Q: How does an antibody grip a surface where positive and negative charges sit side by side around a greasy patch? The target here is a hydrogenase formation chaperone of the HypC/HybG/HupF family, from Planctomycetota. Residues are numbered sequentially along each chain, not by an antibody scheme.
Target sequence: MCLAIPGRVVRWIERESPFCEAEIQFFEVYRKCNMSCVPEAEEGDYVIVHAGVAISKVDTAIAEQLLIEISSSDVWDELHGSEA
Starting antibody, heavy and light variable domains: VH: DVQLQESGPSLVKPSQTLSLTCSVTGDSISNHGWSWIRKFPGNRLEYMGYVYVAGITRYNPSLKSRISITRDTSKNQYYLDLNSVTTEDTATYYCANSRFEYWGQGTLVTVSA VL: DIVLTQSPATLSVTPGNSVSLSCRASQSVDDELHWYQQKSHESPRLLIKYASDRMSGIPSRFSGSGSGTDFTLSINSVETEDFGMYFCQQDEKLPKTFGGGTKLEIK

Predicted starting complex, target first:
């Protein structure tokens, strides 16, 4: 199952279409994500990411509330935990 | 630019709590993630955990029953508490941002009777 | 936990020569593999992120390659300031883990 997760735009890598890409922070990890759906996003903005694609911007207050709710569940750990 | 500096005791007795402070200058800690990493004798590095926005924490499972990372945004500091230490916890302790781009100088903590 | 195995443990080189340092992961880390340099009495310094993305201010003689489980840090024409420890680190799977390091020393 793909979870839509809020992430913070850390750094644009490529802003020009079709290779729109930015480094997005999800808790303690960072991933390169496709940004073609949110070309207006700026560094420091929060975006909702689904399957490696930032699909929309989200207000900071909403993003932080979502992060708190995700962090208080096992979902993030199950998706990114190491297996022995 | 962003600078981090560890402070705290250099000697801790077994069974006590190891407590360290990381002081951050050049940026506010409020909206960023901040980590603790340690380096054992023999050059083995271990990620310990981090603290994030709203005080969210995540810890290395190897330490989860003993570790607490907290912050005080008014002092621009974050902290490590490691409970019930043994001589195996002797290491150089680093604070760093969650990206590991900015590191403190490191502080050696020796656990010895 | 993902184990990163770095080889060789020690690499002796004459300045001016080129070297390659290996990092192998116990399972795929895609491109979430990062390289650090640590000189004596200093903190680690991030050189390369995402296997191949050189950080600003890092000399072009440093380059990284690989994906999945097999990664290489290359140093073309080693200079005297390059001697020290080199670590790889992954954050594809939590917890974040580091390799055991390669010591680069003068031959």
């Amino acid at each position: 199952m793909c979870l839509a997760i809020p992430g913070r735009v850390v750094r644009w890598i490529e802003r020009e279409s079709p290779f729109c890409e930015a480094e997005i922070q999800f808790f303690e990890v960072y991933r390169k994500c496709n940004m073609s759906c949110v070309p207006e996003a700026e560094e420091g903005d929060y975006v909702i990411v689904h399957a490696g694609v930032a699909i929309s911007k989200v207000d900071t207050a909403i993003a932080e509330q979502l992060l708190i709710e995700i962090s208080s569940s096992d979902v993030w750990d199950e998706l990114h935990g190491s297996e022995a | 630019d962003v600078q981090l500096q560890e402070s705290g005791p250099s000697l801790v007795k077994p069974s006590q709590t190891l407590s360290l402070t990381c002081s951050v200058t050049g940026d506010s800690i409020s909206n960023h993630g901040w980590s603790w990493i340690r380096k054992f004798p023999g050059n083995r590095l271990e990620y310990m955990g981090y603290v994030y926005v709203a005080g969210i924490t995540r810890y290395n499972p190897s330490l989860k029953s003993r570790i607490s990372i907290t912050r005080d945004t008014s002092k621009n500091q974050y902290y490590l508490d490691l409970n019930s230490v043994t001589t195996e916890d002797t290491a150089t302790y680093y604070c760093a941002n969650s990206r590991f781009e900015y590191w403190g100088q490191g502080t050696l903590v020796t656990v010895s009777a | 936990d993902i184990v990163l195995t770095q080889s060789p443990a020690t690499l002796s080189v004459t300045p001016g020569n080129s070297v390659s340092l290996s990092c192998r992961a116990s399972q795929s880390v895609d491109d979430e593999l990062h390289w650090y340099q640590q000189k004596s009495h200093e903190s680690p310094r991030l050189l390369i992120k995402y296997a191949s993305d050189r950080m600003s201010g890092i000399p072009s003689r440093f380059s990284g390659s690989g994906s999945g489980t097999d990664f290489t840090l290359s140093i073309n024409s080693v200079e005297t300031e390059d001697f020290g420890m080199y670590f790889c680190q992954q954050d594809e799977k939590l917890p974040k883990t580091f390799g055991g390091g390669t010591k680069l020393e003068i031959k």
What does the site ask of a binder?

A: It asks for charge matching and greasy packing at once. On the target, Arg8, Arg11, Arg31 and Lys32 lie near Glu23, Glu28 and Asp77, so a charged side chain can meet a partner and a rival together. Phe27, Leu67, Ile68 and Trp76 offer hydrophobic surface. In the starting model, the heavy chain's second loop (CDR-H2) covers much of that surface, with heavy Ile56 on Phe27, Leu67 and Ile68, and heavy Arg58 forms salt bridges with Glu28 and Asp77. The light chain works mostly along the strand from Val29 to Lys32. The structures are models, and every change in binding is a prediction, not a measurement.

Q: Start with light Glu32, in CDR-L1. State how the light Glu32→Gln substitution alters the interaction between the binder and the target.

A: The interaction is predicted to be enhanced, so this variant becomes the parent. Glu32 rests against the target's Arg31 and forms a salt bridge with it. Gln32 gives that up, and its side chain instead hydrogen-bonds to the backbone of Tyr30. A likely reason is that a neutral amide can make a polar contact without the cost of burying a full charge. This substitution is made alone, so the predicted gain belongs to it.

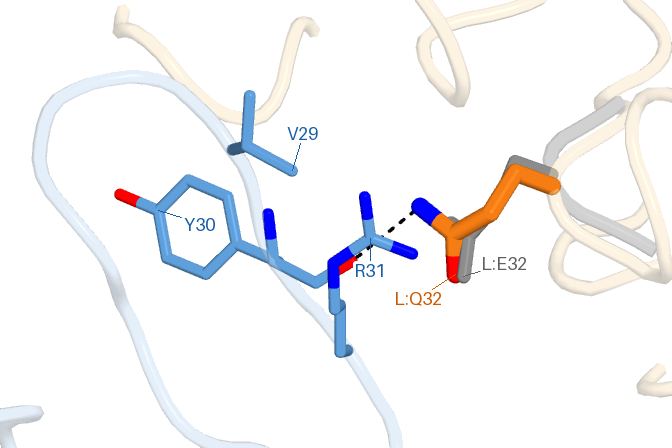
Light Glu32→Gln, shown with target residues Val29, Tyr30 and Arg31; the old side chain is gray, the new one orange and the target's residues blue. Here and below, any dashes link polar atoms that lie close in one sampled model; the text counts only contacts that most of the models share.

Q: The next step pairs heavy Ala54→Trp, in CDR-H2, with light Tyr50→Asp, in CDR-L2. Is the effect of the pair on affinity positive, negative, or null?

A: Negative, by prediction; the parent stays. Heavy Ala54 is a small contact on Ile68, while Trp54 spreads over Tyr46, Thr60, Glu64 and Leu67. Light Tyr50 does more in the parent: it hydrogen-bonds to Glu23 and to the backbone of Tyr30, and lies against Glu23, Tyr30, Arg31 and Lys32. Asp50 loses all of this and sits near Glu23 with the same charge. That repulsion probably contributes, though the pair doesn't show how much is due to Trp54.

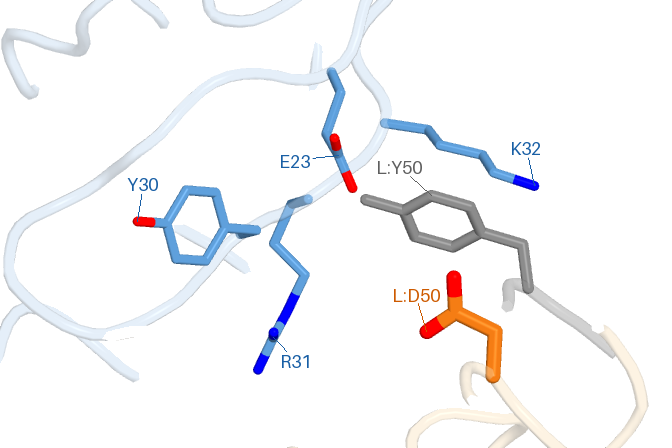
Light Tyr50→Asp, shown with target residues Glu23, Tyr30, Arg31 and Lys32.

Q: Two changes in CDR-H2 come next: heavy Tyr50→Pro and heavy Ile56→Leu. Give me a call on the pair: keep, cut, or indifferent?

A: Indifferent; predicted binding is about flat, and the parent is kept. Heavy Tyr50 touches Phe27 and Glu28 and hydrogen-bonds to the backbone of Glu28; Pro50 keeps only the contact with Glu28. Leu56 still reaches Ile68 and Ser71 but leaves Phe27 and Leu67. Heavy Arg58 also loses its salt bridge with Glu28. Against these losses there is only a new contact from heavy Val53 to Glu64, so the contacts don't explain why the prediction holds level.

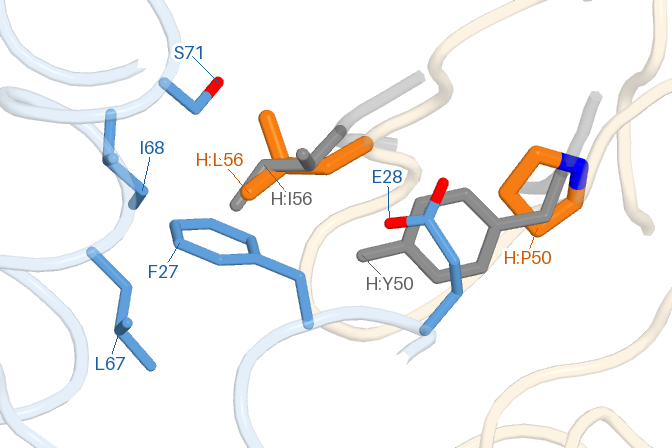
Heavy Tyr50→Pro and Ile56→Leu, shown with target residues Phe27, Glu28, Leu67, Ile68 and Ser71.

Q: Now both residues numbered 50 change: heavy Tyr50→Lys and light Tyr50→Thr. Is binding better after this step, or not?

A: Not. It's predicted to be much worse, and the parent stays. The model gives no dependable placement for the variant, so its new contacts can't be read. What is at stake is clear from the parent: heavy Tyr50 sits on Phe27 and Glu28, and light Tyr50 on Glu23 and the Tyr30 to Lys32 stretch. Both replacements lack an aromatic ring, which may be part of the problem, but the two effects can't be separated.

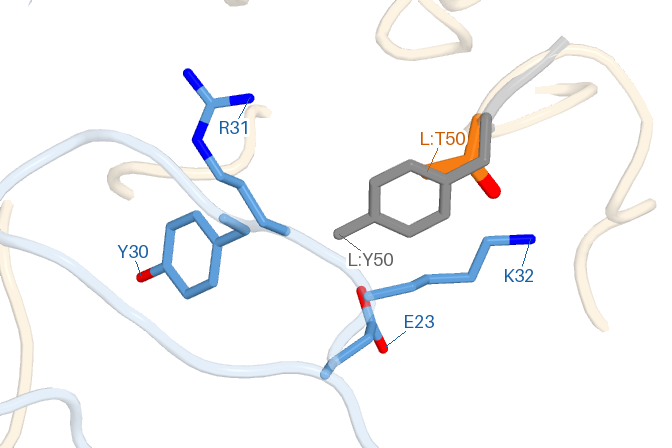
Light Tyr50→Thr, laid onto the earlier design's pose, with target residues Glu23, Tyr30, Arg31 and Lys32.

Q: Imagine a version of this binder that differs from the parent only by light Asp53→Glu, in CDR-L2, and light Asp91→Leu, in CDR-L3. How would its affinity for the target compare?

A: Much lower than the parent's, by prediction, so the parent is unchanged. Glu53 keeps the salt bridge that Asp53 makes with Lys32, as its matching charge would suggest. Asp91 has only light contact with Val29, Tyr30 and Arg31, and Leu91 keeps just a trace of it, at Val29. Further away, heavy Ala54 leaves Ile68, and heavy Arg58 no longer lies against Glu28 or Trp76. Leu91 puts a greasy side chain where a polar one was, a possible cause, but these contacts don't account for so large a drop.

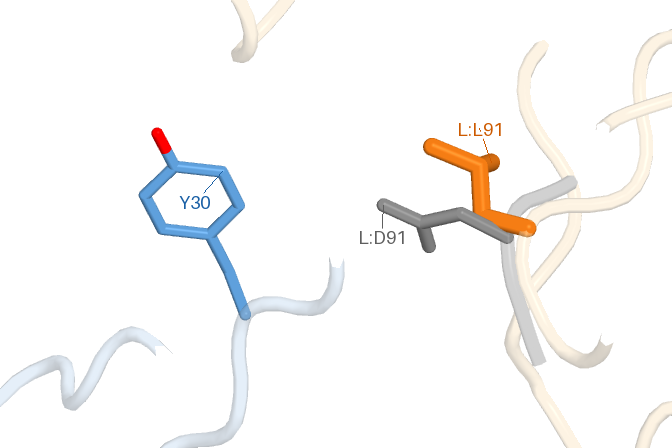
Light Asp91→Leu, shown with target residue Tyr30.

Q: For my report I need a short answer, if you would be so kind: what is the expected effect of heavy Asn31→Phe, in CDR-H1, together with light Tyr50→Gly?

A: Expected to diminish binding, and by a large margin; the parent stays. Heavy residue 31 makes only slight contact with Arg8 as either Asn or Phe. Light Gly50 has no side chain, and every contact of Tyr50 with Glu23, Tyr30, Arg31 and Lys32 disappears. The light chain gains contacts with Arg31 and Ser82 elsewhere, evidently not enough to compensate. Losing the tyrosine is the likelier cause, though Phe31 comes with it.

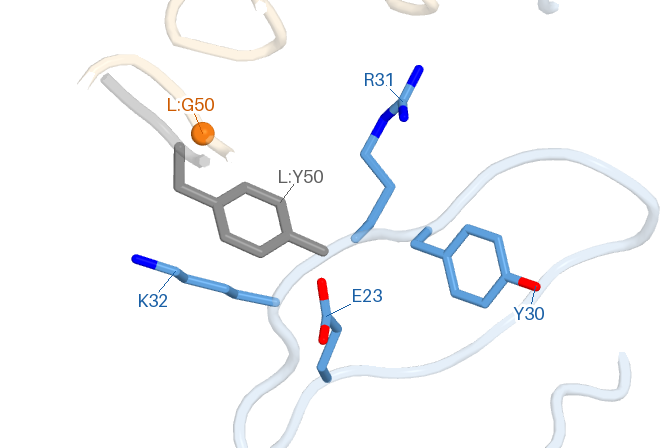
Light Tyr50→Gly, shown with target residues Glu23, Tyr30, Arg31 and Lys32.

Q: Take light Tyr50 by itself. State how the light Tyr50→Glu substitution alters the interaction between the binder and the target.

A: The interaction is predicted to be greatly diminished, and the parent is retained. Glu50 does form a salt bridge with Lys32, but it also brings a negative charge close to Glu23, where Tyr50 had made a hydrogen bond. Nearby, light Lys49 loses its salt bridge with Glu23 and light Asp53 loses its own with Lys32. One new ion pair seems a poor exchange for two old ones plus the tyrosine's contacts. With no other substitution present, the predicted loss is due to this one.

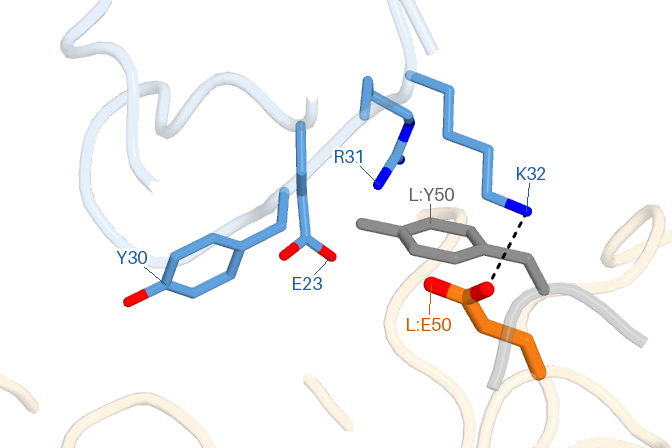
Light Tyr50→Glu, shown with target residues Glu23, Tyr30, Arg31 and Lys32.

Q: The next step joins heavy Arg99→Ala, in CDR-H3, with light Lys96→Leu, in CDR-L3. Is the effect on affinity positive, negative, or null?

A: Positive, by prediction, and the pair is carried forward as the new parent. Heavy Arg99 has a salt bridge with Glu23 but also sits near Arg11, a like charge. Ala99 gives up both, stays against Tyr30 and adds a hydrogen bond from its own backbone to Tyr30. Light Lys96 hydrogen-bonds to the backbone of Glu28; Leu96 keeps only the packing there. Relief from the repulsion at Arg11 may help, but the two substitutions share the credit.

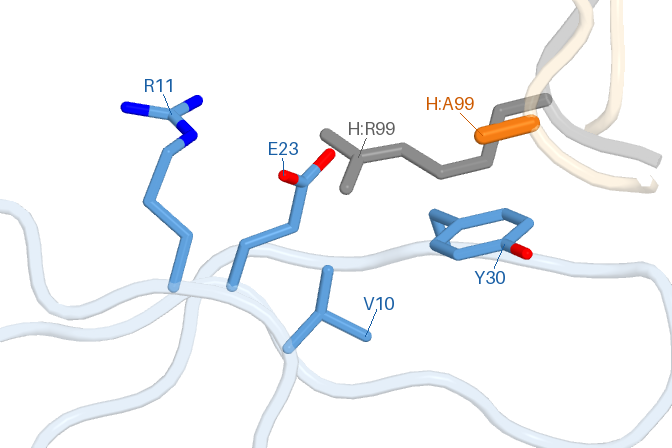
Heavy Arg99→Ala, shown with target residues Val10, Arg11, Glu23 and Tyr30.

Q: Next come heavy Tyr50→His and light Lys49→Tyr, a framework position beside CDR-L2. Give me a call on the pair: keep, cut, or indifferent?

A: Cut; binding is predicted to worsen greatly, and the parent stays. Heavy His50 still lies against Phe27 and Glu28 but loses the hydrogen bonds that Tyr50 makes to their backbones. Light Lys49 has a salt bridge with Glu23, though it sits near Arg11. Tyr49 turns to Arg11 instead, with a hydrogen bond and packing, and the bridge is gone. Losing that charge pairing plausibly hurts, but the share due to each substitution is unknown.

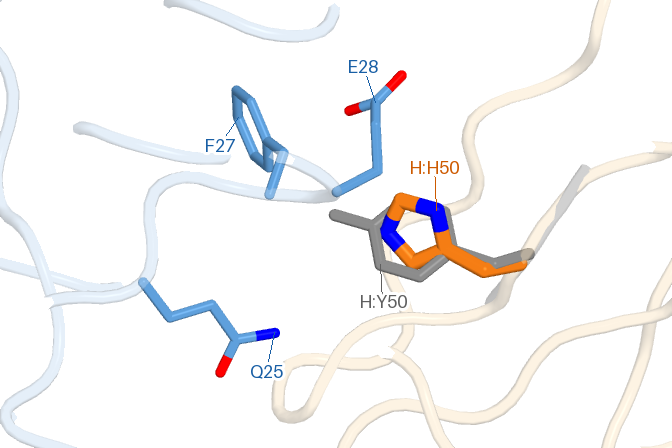
Heavy Tyr50→His, shown with target residues Gln25, Phe27 and Glu28.

Q: Is binding better after heavy Tyr52→Phe, in CDR-H2, combined with light Asp91→Thr, or not?

A: Not. It's predicted to be worse, so the parent remains. Phe52 stays on Gln25 but loses the contact Tyr52 has with Phe27. Light Asp91 now makes a side-chain hydrogen bond to the backbone of Tyr30; Thr91 has instead a bond from its own backbone to Arg31. Light Gln32 also trades its bond to the Tyr30 backbone for one to Arg31. Weaker polar contact at Tyr30 may explain the loss, with neither substitution singled out.

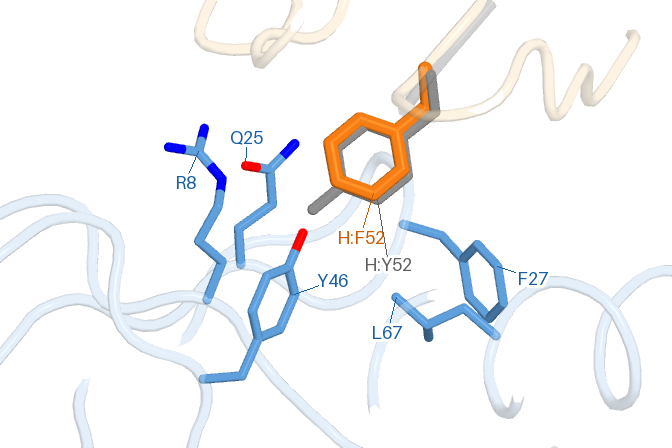
Heavy Tyr52→Phe, shown with target residues Arg8, Gln25, Phe27, Tyr46 and Leu67.

Q: Imagine a version of this binder that differs from the parent only by heavy Asn31→Arg and light Gln32→Phe. How would its affinity compare?

A: Lower than the parent's, by prediction; the parent stands. Heavy Asn31 hydrogen-bonds to Arg8 through its backbone, and Arg31 keeps only a faint contact there, one positive residue facing another. Light Phe32 rests on Arg31 of the target but can't replace the side-chain hydrogen bond that Gln32 makes to the Tyr30 backbone. Light Asp91 gains a salt bridge with Arg31, which doesn't rescue the prediction. The lost polar contact is a reasonable suspect, but the two changes are not separated.

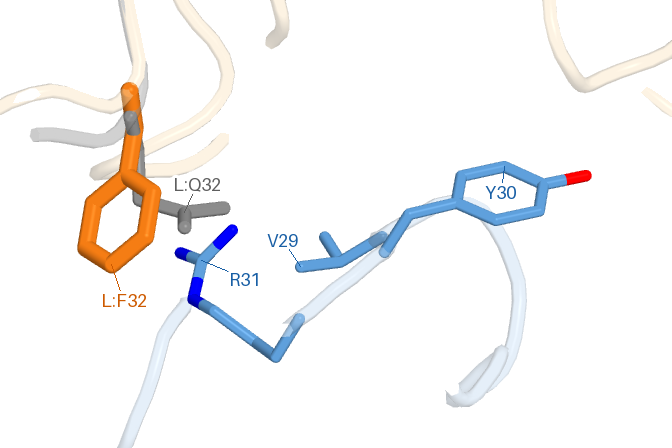
Light Gln32→Phe, shown with target residues Val29, Tyr30 and Arg31.

Q: For the report again: what is the expected effect of heavy Tyr52→Phe with light Tyr50→Thr?

A: Expected to diminish binding strongly, leaving the parent in place. Heavy Phe52 again holds Gln25 and loses Phe27. Light Thr50 keeps contact with Lys32 only, without the hydrogen bond to Glu23 or the packing on Glu23 and Tyr30. Thr is probably too small to cover what Tyr covers, though Phe52 may add to the loss.

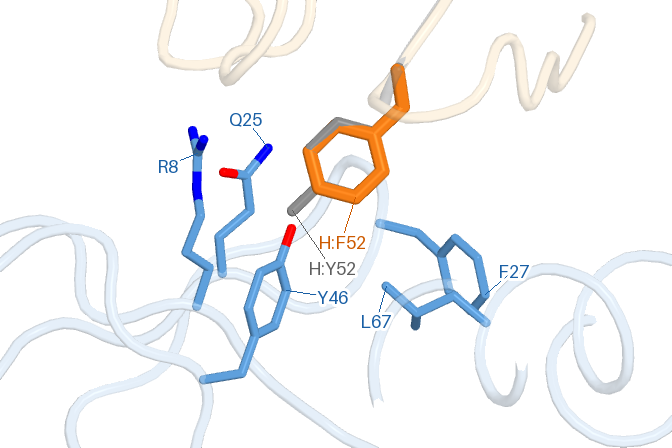
Heavy Tyr52→Phe, shown with target residues Arg8, Gln25, Phe27, Tyr46 and Leu67.

Q: State how heavy Asn31→Trp, taken with light Asp91→Tyr, alters the interaction between the binder and the target.

A: The interaction is predicted to be greatly diminished, and the parent is kept. Heavy Trp31 retains the backbone hydrogen bond to Arg8 and adds packing on it. Light Tyr91 gains packing on Val29 and a backbone hydrogen bond to Arg31, but the side-chain bond from Asp91 to the Tyr30 backbone is lost. Heavy Tyr50 and heavy Ala99 also drop hydrogen bonds, to Phe27 and Tyr30. Two bulky aromatics may disturb the fit around them, but the pair leaves the cause open.

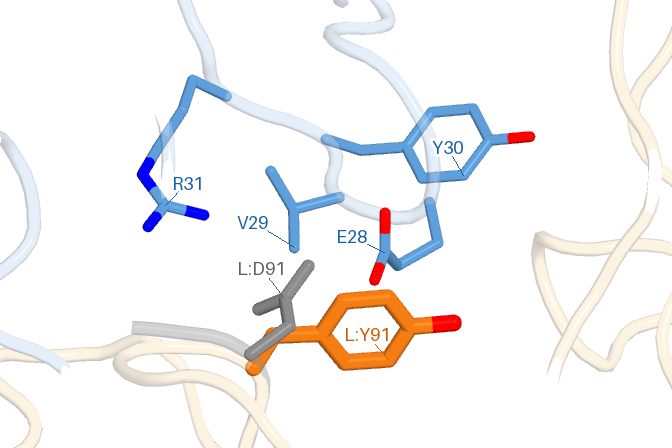
Light Asp91→Tyr, shown with target residues Glu28, Val29, Tyr30 and Arg31.

Q: Is the effect of heavy Ser98→Lys, in CDR-H3, and light Tyr50→Leu on affinity positive, negative, or null?

A: Negative, and strongly so by prediction; the parent stays. Heavy Ser98 hydrogen-bonds to Gln25 and Tyr30, whereas Lys98 only grazes Tyr30. Light Leu50 still touches Lys32 but loses Glu23 and Tyr30. Leu is greasy and can't form the hydrogen bond to Glu23 that Tyr50 does, a likely part of the loss. How much Lys98 contributes is not resolved.

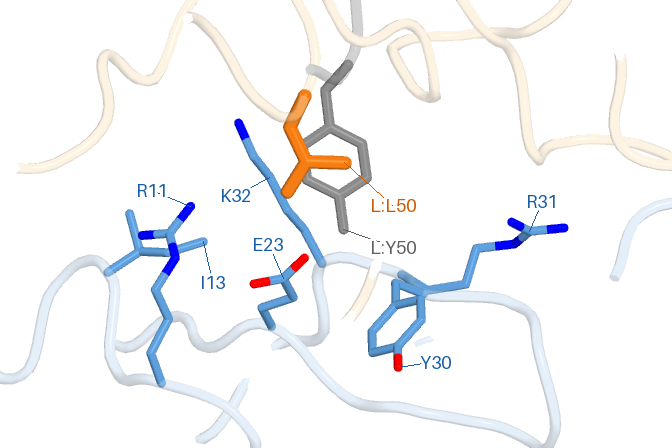
Light Tyr50→Leu, shown with target residues Arg11, Ile13, Glu23, Tyr30, Arg31 and Lys32.

Q: Then heavy Ile56→Phe, in CDR-H2, and light Leu94→Ile, in CDR-L3. Give me a call on the pair: keep, cut, or indifferent?

A: Keep; binding is predicted to improve, and the variant becomes the parent. Heavy Phe56 holds Phe27, Leu67 and Ile68 as Ile56 does, and adds Ser71. Light Ile94 keeps all of Leu94's contacts: Glu28, Trp76 and His80, plus backbone hydrogen bonds with His80 and Ser82. Heavy Tyr52 shifts from Phe27 to Leu67 and gains a hydrogen bond to Tyr46. The larger aromatic at 56 suits this greasy patch and may drive the gain, but Ile94 arrives with it.

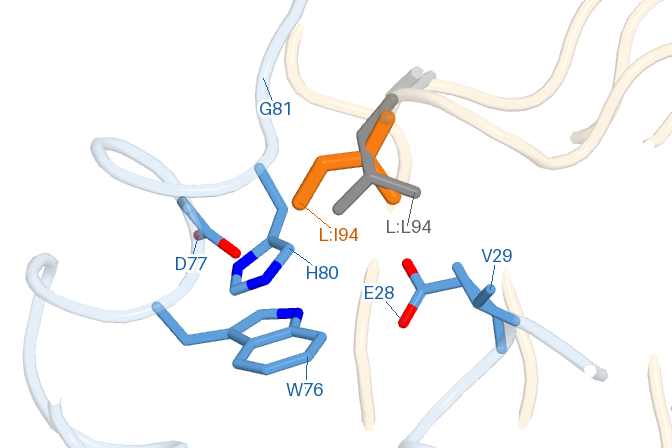
Light Leu94→Ile, shown with target residues Glu28, Val29, Trp76, Asp77, His80 and Gly81.

Q: Which design stands as the overall best?

A: This latest parent. It carries heavy Ile56→Phe and Arg99→Ala, with light Glu32→Gln, Leu94→Ile and Lys96→Leu, and is predicted to bind far better than the starting antibody.
Final antibody, heavy and light variable domains: VH: DVQLQESGPSLVKPSQTLSLTCSVTGDSISNHGWSWIRKFPGNRLEYMGYVYVAGFTRYNPSLKSRISITRDTSKNQYYLDLNSVTTEDTATYYCANSAFEYWGQGTLVTVSA VL: DIVLTQSPATLSVTPGNSVSLSCRASQSVDDQLHWYQQKSHESPRLLIKYASDRMSGIPSRFSGSGSGTDFTLSINSVETEDFGMYFCQQDEKIPLTFGGGTKLEIK

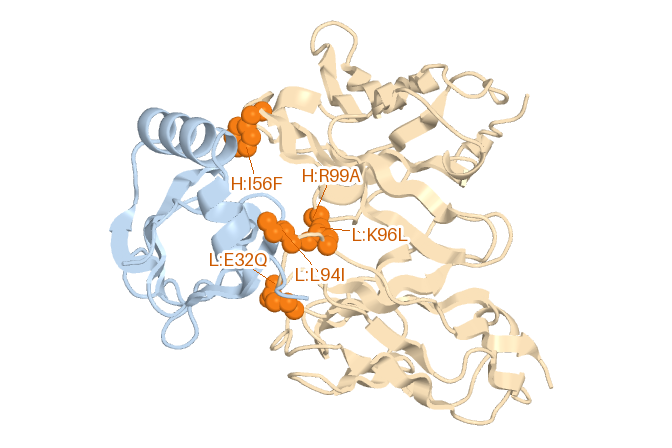
The whole final complex, with the target in pale blue, the binder in pale orange and the side chains that differ from the start as orange spheres.

Q: So what does this target want from a binder?

A: The predictions favor, above all, a tyrosine at light 50, which combines an aromatic face with a hydrogen bond to Glu23. Asp, Thr, Gly, Glu and Leu all come out worse there, although only Glu is tested alone. Avoid acids at that spot, since Glu23 is close by.

Next to it, light 32 favors a neutral, polar Gln that reaches the Tyr30 backbone. Light Asp91 seems worth keeping, as Leu, Thr and Tyr each appear in a losing pair. Light Lys49 and Asp53 offer salt bridges to Glu23 and Lys32.

On the heavy chain, position 56 favors a large hydrophobic side chain over Phe27, Leu67 and Ile68, with Phe the best seen, though in a pair. Tyr52 looks better than Phe in two pairs. Tyr50 is less certain: Lys and His fall in losing pairs, yet Pro, paired with Leu56, holds level. Arg58 is never varied, but its salt bridges with Glu28 and Asp77 argue for leaving it alone. At heavy 31, Phe, Arg and Trp bring no predicted benefit in their pairs.

Charge needs the most care. Small Ala at heavy 99 and greasy Leu at light 96 replace two positive residues in a winning pair, so a salt bridge is not automatically worth having when a like charge sits beside it.